Antibody Fv against the Ryr domain of a Hyphomonadaceae ryanodine receptor protein

The target is the ryanodine receptor Ryr domain-containing protein from Hyphomonadaceae, possibly one domain of a longer chain.

Target sequence: MDDAKLTAIARTVHEAMRGWVKAHDGTATPAWANAPKWMKDSSRESVLFAINNPDAPHSAQHDQWMEQKKRDGWTFGKTKDADKKTHPMLIPYDELPEFEQRKDAIVKALALSLSKPL

Starting design, VH and VL: VH: QVQLPESGPRLVKPSETLSLTCSVSGESVSNVNNRWTWIRQHPGKGLEWIGNIRHDRKTNYSPSLKTRLTISIDTSKNQFYLRLNSATAADTAVYYCARLKITISRGTGTPLREMVWGQGTTVTVSS VL: DIVMTQSPLSLPVTPGEPASISCRSSQSSLKSNSNTYPDWYLQKPGQSPQLLIYLMFNRASGVPDRFSGSGSGTYFTLKISRVEAEDVGVYYCMQRHEGVGTFGQGTKVEIK

In silico complex, binder last:
């Protein structure tokens, strides 16, 4: 897959998740154009994982995200803080609220659908 | 306000099935954010987690009880149930139903957990 | 099988003084991505249990700020900065692993 297509899919996934989060808890996340590099890279990696693992359960999507955060020095913390590298969702999949678990399912569905040729 | 009264027979004979009902008011058992939970406490002892059930009927059971344990939901009655087969004296305890709600805080997107407990009901397993 | 070990099991306290309870998980923390973060519960005499702390750090609704949680790895601590008479009861740590909960054996806090 070429890099431009991966980025286009990641942008679409990011914007879908931004809309989902805003609708459910009112939390504003930056639009793709304003998102920091680590956020764009995280979205790109999550999409690539979904494409390479089409038969994996949705929990694998969350587990991969946790491994990428751990690799990058992030730890569990009360709040999301990019300076301290803490994230409140660095918890096991079964401990996530249903709405967070559904984000993993949506990421996978979008990534797989958009990666296929028409 | 959510309330979770437990009910059922308070005396169970050995080898019979221990059956309890949790009647839920103030909230639907179909709420996707909830884990409908059974916990017990033996006389003079600490808490023991038994199991839970979700709105979609997925269950988690304590390994020590798993082979005898069934937890179920009835959405029409807004109740959830505990069945423990082949009761023994070791099953004598106070039984609690509880609701764990798993959501996020508005505005911050951080985890939010809320717990409501029933008052507890004593079940004695004896001849 | 997961075991949660609390220390101490009995904690006599004087009102106004700090108190601390520890909890250790037997889970294989050598699998570093399976870390769990405990809840803490209080059962006051004659009452149902109540949630105090969830996910190690977070105070449940209505819980005073004198209660705080901390920890790392498999070792966790509940602190009461200044004990009040109403804080007596049995304290339990608890974790869920793959959806299954496990309580510690409890720590009885009572006035000296």
């Amino acid at each position: 897959m070429d890099d431009a297509k991966l980025t286009a899919i990641a942008r679409t996934v990011h914007e879908a998740m931004r809309g989902w989060v805003k609708a459910h808890d009112g939390t504003a996340t930056p639009a793709w154009a304003n998102a920091p590099k680590w956020m764009k890279d995280s979205s790109r990696e999550s999409v690539l994982f979904a494409i390479n693992n089409p038969d994996a359960p949705h929990s694998a999507q969350h587990d991969q995200w946790m491994e990428q955060k751990k690799r990058d020095g992030w730890t569990f913390g009360k709040t999301k803080d990019a300076d301290k590298k803490t994230h409140p969702m660095l918890i096991p999949y079964d401990e996530l609220p249903e709405f967070e678990q559904r984000k993993d399912a949506i990421v996978k569905a979008l990534a797989l659908s958009l990666s296929k040729p028409l | 306000q959510v309330q979770l009264p437990e009910s059922g027979p308070r005396l169970v004979k050995p080898s019979e099935t221990l059956s309890l009902t949790c009647s839920v008011s103030g909230e639907s058992v179909s709420n996707v954010n909830n884990r409908w939970t059974w916990i017990r406490q033996h006389p003079g002892k600490g808490l023991e987690w038994i199991g839970n059930i979700r709105h979609d009927r997925k269950t988690n059971y304590s390994p020590s009880l798993k082979t005898r344990l069934t937890i179920s939901i009835d959405t029409s009655k807004n109740q959830f149930y505990l069945r423990l087969n082949s009761a023994t004296a070791a099953d004598t305890a106070v039984y609690y139903c509880a609701r764990l709600k798993i959501t996020i805080s508005r505005g911050t997107g951080t985890p939010l957990r809320e717990m409501v407990w029933g008052q507890g009901t004593t079940v004695t397993v004896s001849s | 099988d997961i075991v949660m070990t609390q220390s101490p099991l009995s904690l006599p306290v004087t009102p106004g003084e700090p108190a601390s309870i520890s909890c250790r998980s037997s889970q294989s923390s050598l699998k570093s991505n399976s870390n769990t973060y405990p809840d803490w519960y209080l059962q006051k005499p004659g009452q149902s249990p109540q949630l105090l702390i969830y996910l190690m750090f977070n105070r449940a609704s209505g819980v005073p700020d004198r209660f705080s949680g901390s920890g790392s790895g498999t070792y966790f601590t509940l602190k009461i900065s200044r004990v009040e008479a109403e804080d007596v009861g049995v304290y339990y740590c608890m974790q869920r692993h793959e959806g299954v909960g496990t309580f510690g054996q409890g720590t009885k806090v009572e006035i000296k």

All structures and outcomes here are computed, not measured: the effect of each substitution is inferred from how favorably a structure prediction model rates the interface. Residues are numbered sequentially along each chain.

1. The first mutant carries two VL substitutions, Asn33 to Thr in CDR-L1 and Arg96 to Ser in CDR-L3. Together they are predicted to weaken binding by a large margin, so the starting design remains the working design. Before the change, VL Asn33 makes only marginal contact with the target's Met66, Glu67 and Lys70, while VL Arg96 lies against the target's Glu95 and forms a salt bridge with it. In the mutant, neither new side chain is placed with confidence. Serine is uncharged and cannot replace that salt bridge, which probably accounts for some of the loss, but the pair was not separated.

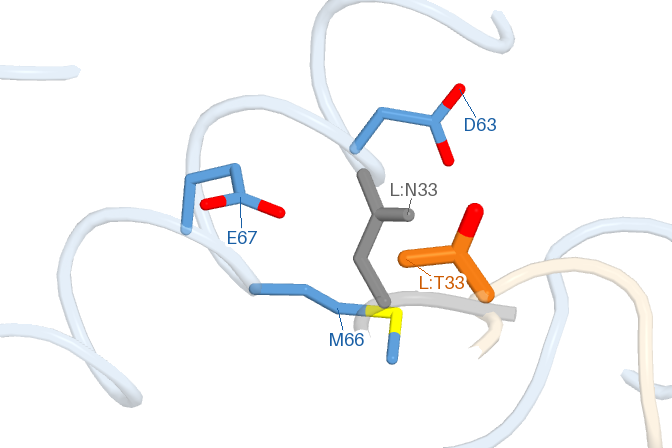
VL Asn33 to Thr, with the target's Asp63, Met66 and Glu67; the old side chain is gray, the new one orange and the target's residues blue. These views use one predicted model apiece and draw its polar contacts as dashes; some don't hold up in repeat predictions, and the text doesn't count them.

2. This mutant combines VH Thr108 to Ile, in CDR-H3, with VL Tyr37 to His, in CDR-L1. Predicted affinity is lower, and neither substitution is kept. VH Thr108 starts with a slight contact to the target's Thr27, and isoleucine holds no steady contact in its place. VL Tyr37 begins against the target's Phe76 and Ile91; histidine keeps Phe76 but loses Ile91. A smaller, more polar ring may suit this greasy spot less well than tyrosine, though the result belongs to the pair.

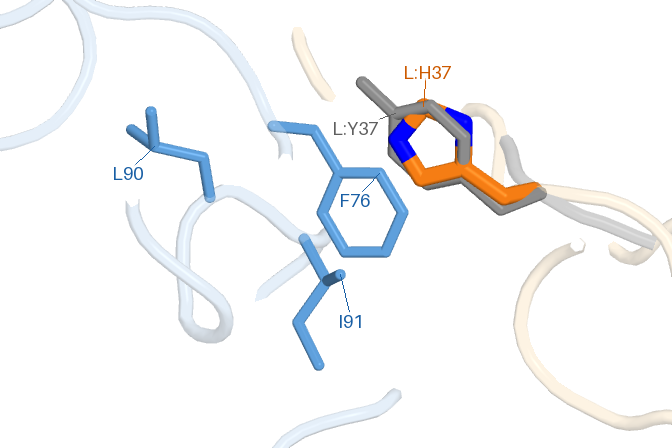
VL Tyr37 to His, with the target's Phe76, Leu90 and Ile91.

3. Here VL Ser34, in CDR-L1, becomes Trp. The substitution is expected to help, and it is carried forward into the working design. Serine at this position has no steady contact with the target. Tryptophan lies across the target's Met66, Glu67 and Lys70, all on one helix. The likely reason is size: a broad aromatic side chain covers a surface that the small serine leaves empty.

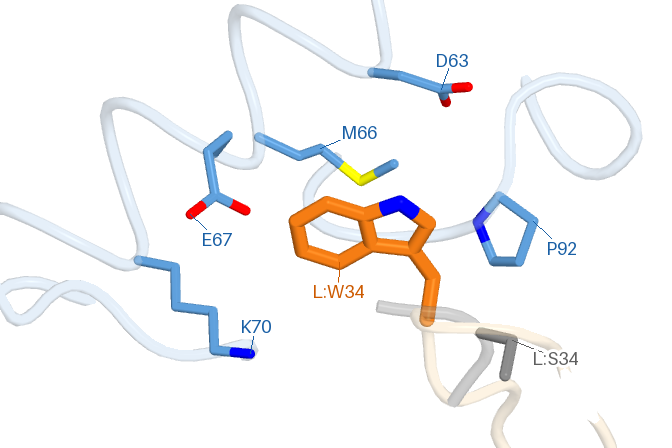
VL Ser34 to Trp, with the target's Asp63, Met66, Glu67, Lys70 and Pro92.

4. VH Pro111, in CDR-H3, is replaced by Arg. The model computes this to be strongly unfavorable, and the working design keeps its proline. VH Pro111 sits against the target's Pro88 and Met89, two nonpolar loop residues. The arginine has no reliably predicted position, so its contacts cannot be read. A long, charged side chain is probably a poor substitute for a compact nonpolar one on this patch.

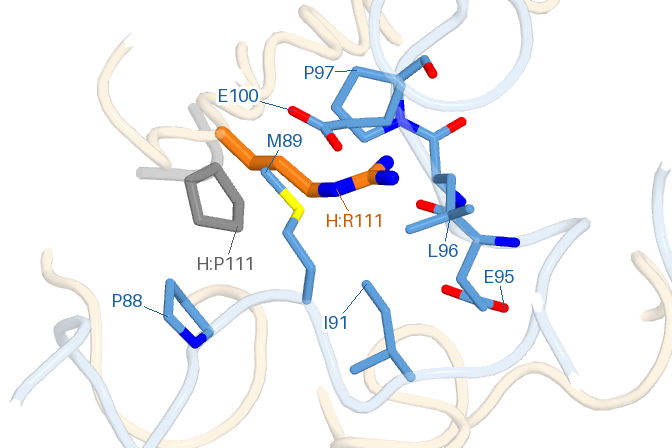
VH Pro111 to Arg, laid onto the earlier design's pose, with the target's Pro88, Met89, Ile91, Glu95, Leu96, Pro97 and Glu100.

5. Two neighbors in CDR-L2 change together: VL Phe57 to Leu and VL Asn58 to Tyr. The pair brings a predicted gain in binding, and both join the working design. VL Leu57 touches the same target residues as the phenylalanine did, Phe76, Gly77 and Lys78. VL Asn58 already rests on the target's Lys78; tyrosine does so too, and its side chain adds a hydrogen bond to the backbone of Lys78. That extra bond may contribute, but the two substitutions were not tried separately here.

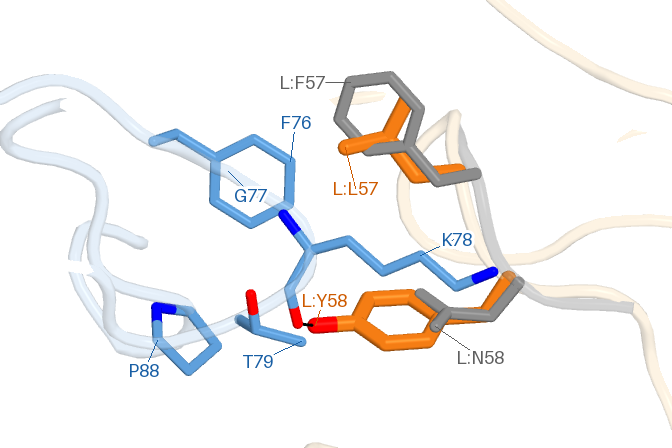
VL Phe57 to Leu and VL Asn58 to Tyr, with the target's Phe76, Gly77, Lys78, Thr79 and Pro88.

6. VH Pro111 to Arg is tried again, now beside VL Trp34, Leu57 and Tyr58. It is expected to hurt badly in this setting too, and the working design stands. The proline's contacts with the target's Pro88 and Met89 are the same as before, and again the arginine cannot be placed with confidence. The new VL side chains evidently do not make the charged residue acceptable to the model.

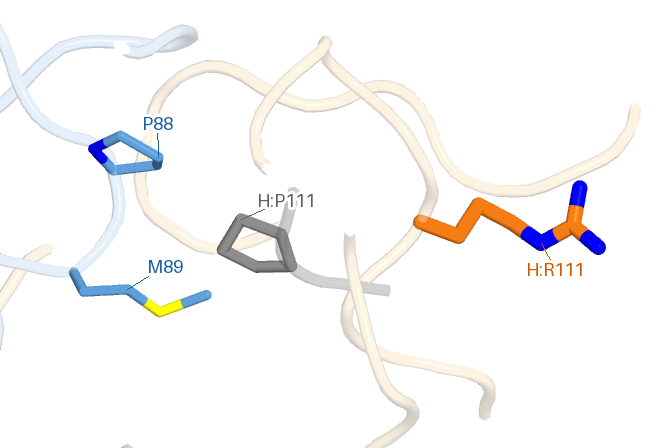
VH Pro111 to Arg, laid onto the earlier design's pose, with the target's Pro88 and Met89.

7. In CDR-H1, VH Val32 becomes Ile. Predicted binding is essentially unchanged, and the valine is retained. Both side chains rest against the target's Glu98. The two residues are alike in shape and polarity, and the slightly larger isoleucine picks up no further contact, which fits the flat result.

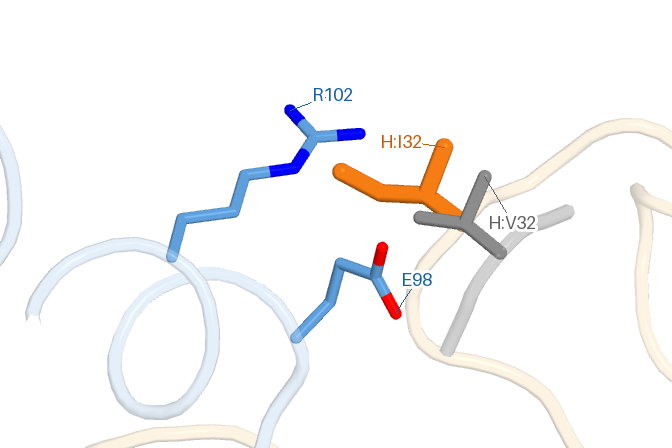
VH Val32 to Ile, with the target's Glu98 and Arg102.

8. Two adjacent CDR-H3 substitutions come together, VH Thr110 to Glu and VH Pro111 to Arg. The combination is computed to be highly unfavorable and is not kept. VH Thr110 has only light contact with the target's Lys78, Thr79, Pro88 and Met89, and the glutamate has no lasting contact at all. This time VH Arg111 is placed: it lies on the target's Pro88, hydrogen-bonds to that residue's backbone and forms a salt bridge with the target's Glu100. Meanwhile VH Ile104 moves onto Glu100 and gives up the target's Asp25 and Phe99. The new polar contacts apparently do not make up for the displaced nonpolar ones.

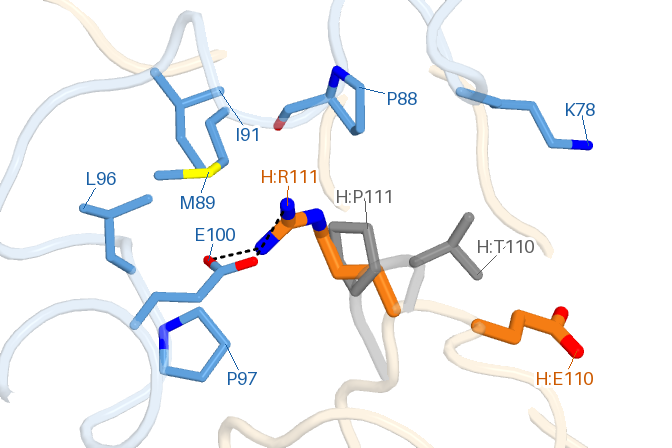
VH Thr110 to Glu and VH Pro111 to Arg, with the target's Lys78, Pro88, Met89, Ile91, Leu96, Pro97 and Glu100.

9. VL Glu98, in CDR-L3, is shortened to Asp. The model sees no real difference in binding, and the glutamate stays. VL Glu98 has a slight contact with the target's Asp94, and VL Asp98 is likewise close to it. Both versions put a negative charge near another negative charge, so little may have changed locally. Elsewhere, VH Arg106 gains a hydrogen bond to the backbone of the target's Ala23, with no visible benefit overall.

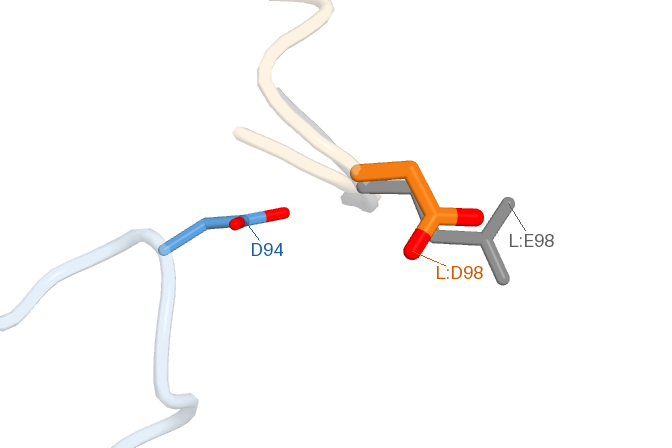
VL Glu98 to Asp, with the target's Asp94.

10. VH Asn33, in CDR-H1, is exchanged for His. This is predicted to be neutral, and the working design is left as it was. Asparagine makes only a glancing contact with the target's Glu98, and so does histidine. With so little contact on either side of the change, a small effect is unsurprising.

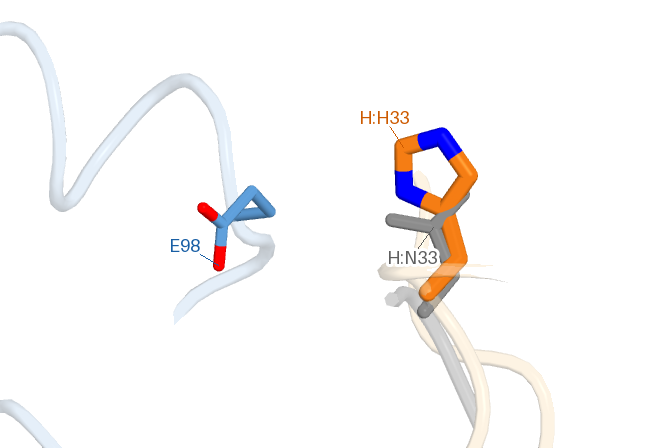
VH Asn33 to His, with the target's Glu98.

11. This mutant places two arginines in CDR-H3, through VH Ser105 to Arg and VH Pro111 to Arg. A large predicted loss follows, and neither is carried forward. VH Ser105 has no steady contact with the target, whereas VH Pro111 covers the target's Pro88 and Met89. Both arginines lack a dependable position. The loss matches what VH Arg111 gives by itself, so the effect of VH Arg105 cannot be told.

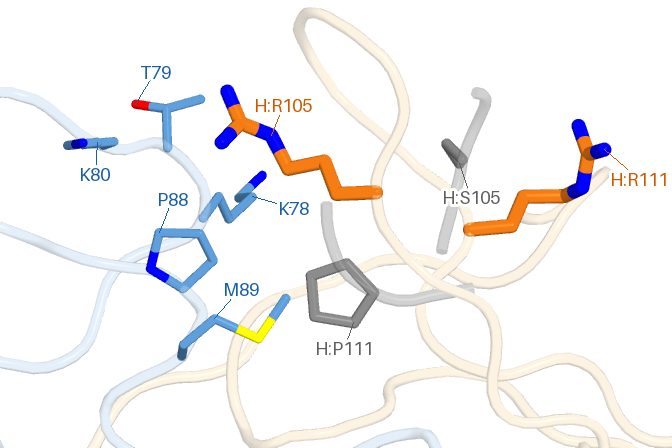
VH Ser105 to Arg and VH Pro111 to Arg, with the target's Lys78, Thr79, Lys80, Pro88 and Met89.

12. VH Pro111 to Arg is now paired with VL Leu57 to Phe, which restores the starting residue in CDR-L2. The pair is predicted to weaken binding greatly, and the working design keeps VH Pro111 and VL Leu57. The leucine's contacts are with the target's Phe76, Gly77 and Lys78, but neither replacement is positioned with confidence. Since VH Arg111 alone is computed to be just as damaging in kind, this mutant does not show whether leucine or phenylalanine is better at VL 57.

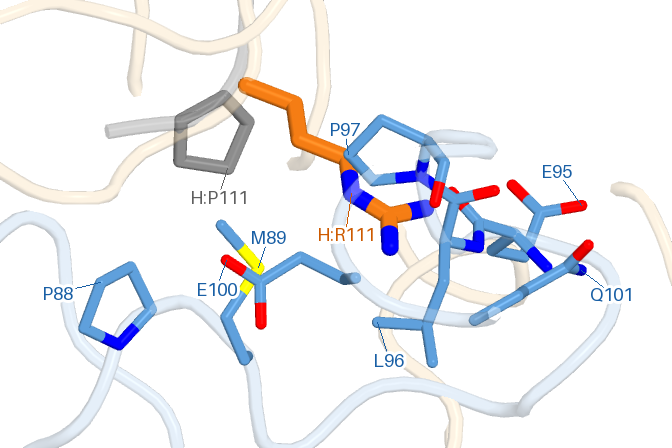
VH Pro111 to Arg, laid onto the earlier design's pose, with the target's Pro88, Met89, Glu95, Leu96, Pro97, Glu100 and Gln101.

13. Both substitutions here are in CDR-H3: VH Ile104 to Thr and VH Pro111 to Arg. Predicted affinity is far lower, and the working design does not change. VH Ile104 lies against the target's Asp25, Pro97 and Phe99, and VH Pro111 against Pro88 and Met89. Neither new side chain has a trustworthy placement. Threonine is more polar than isoleucine and may suit this pocket less, but VH Arg111 could explain the whole loss.

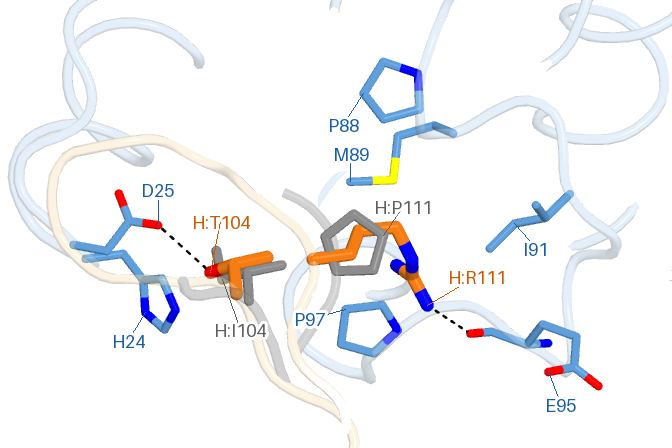
VH Ile104 to Thr and VH Pro111 to Arg, with the target's His24, Asp25, Pro88, Met89, Ile91, Glu95 and Pro97.

14. VH Ile104 is changed alone, to Tyr. This is expected to hurt severely, and the isoleucine is kept. On paper the tyrosine does well: it hydrogen-bonds to the target's His24 and Asp25 and lies against His24, Pro97 and Phe99. However, the backbone hydrogen bond between VH Gly107 and the target's Asp25 disappears, and VL Trp34 loses its contact with the target's Lys70. The bulkier ring probably disturbs the arrangement around it, at a cost its own contacts do not repay.

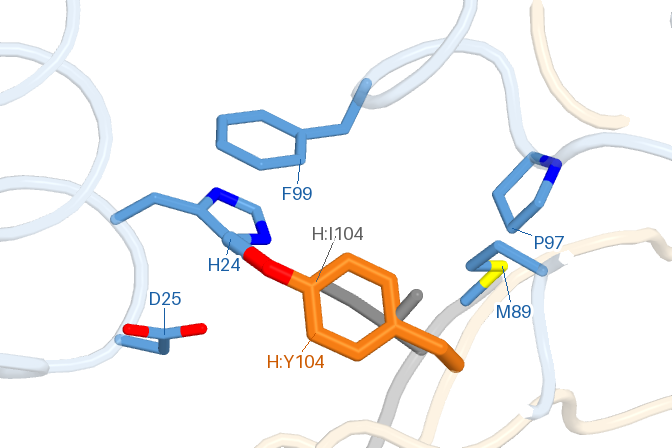
VH Ile104 to Tyr, with the target's His24, Asp25, Met89, Pro97 and Phe99.

15. The last mutant joins VH Lys58 to Glu, in CDR-H2, with VH Ile102 to Leu, in CDR-H3. Binding is predicted to be much weaker, and neither substitution is adopted. VH Lys58 has no steady contact with the target, and VH Ile102 rests on the target's Pro97. Neither replacement is confidently placed. One reverses a charge and the other is a mild change between similar nonpolar residues; the contacts do not explain so large a loss or say which is responsible.

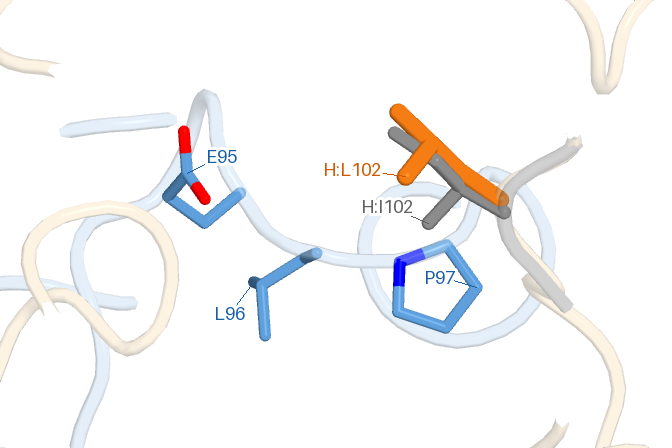
VH Ile102 to Leu, laid onto the earlier design's pose, with the target's Glu95, Leu96 and Pro97.

The best design overall is therefore the one reached with the fifth mutant. It differs from the start by VL Ser34 to Trp, VL Phe57 to Leu and VL Asn58 to Tyr, and its predicted binding is far stronger than that of the starting design.

Final design, VH and VL: VH: QVQLPESGPRLVKPSETLSLTCSVSGESVSNVNNRWTWIRQHPGKGLEWIGNIRHDRKTNYSPSLKTRLTISIDTSKNQFYLRLNSATAADTAVYYCARLKITISRGTGTPLREMVWGQGTTVTVSS VL: DIVMTQSPLSLPVTPGEPASISCRSSQSSLKSNWNTYPDWYLQKPGQSPQLLIYLMLYRASGVPDRFSGSGSGTYFTLKISRVEAEDVGVYYCMQRHEGVGTFGQGTKVEIK

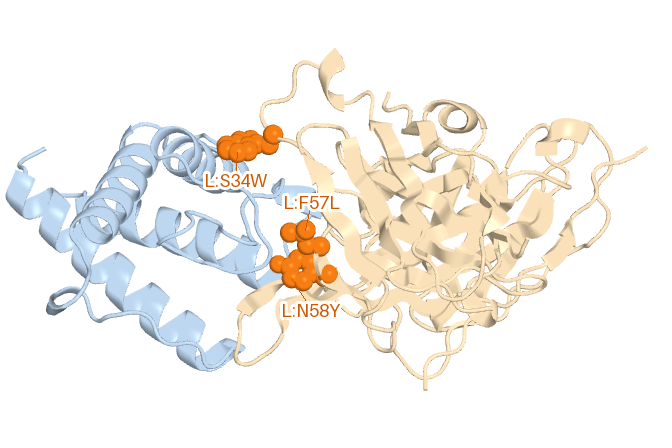
The whole final complex, with the target in pale blue, the binder in pale orange and the side chains that differ from the start as orange spheres.

What this target wants from a binder, as far as the predictions go, is a well-fitted nonpolar CDR-H3 flanked by a VL that covers more of the surface. At VH 111 they favor a compact nonpolar residue, proline, against the target's Pro88 and Met89. Arginine is computed to be strongly unfavorable there alone and in every combination tried, even when it finds a salt bridge. At VH 104 they favor isoleucine against Asp25, Pro97 and Phe99; tyrosine is predicted to cost a great deal despite new hydrogen bonds, and threonine was seen only alongside VH Arg111. VH Ile102, on Pro97, is best left alone, with the doubt that its one replacement came with a second change.

On the VL side, the predictions favor a large aromatic at position 34, over the target's Met66, Glu67 and Lys70. They also favor leucine and tyrosine together at 57 and 58, near Phe76 and Lys78, without showing how the gain divides. Tyrosine at VL 37 and arginine at VL 96, facing the acidic Glu95, look worth keeping, though each was changed only with a partner. VH Arg113 also pairs with Glu95, and VH Gly107 bonds through its backbone to Asp25; neither was varied.

VH 32, VH 33 and VL 98 tolerate the similar residues tried and offer little predicted gain. The main things to avoid are charge on the Pro88 and Met89 patch, and new contacts bought by disturbing CDR-H3.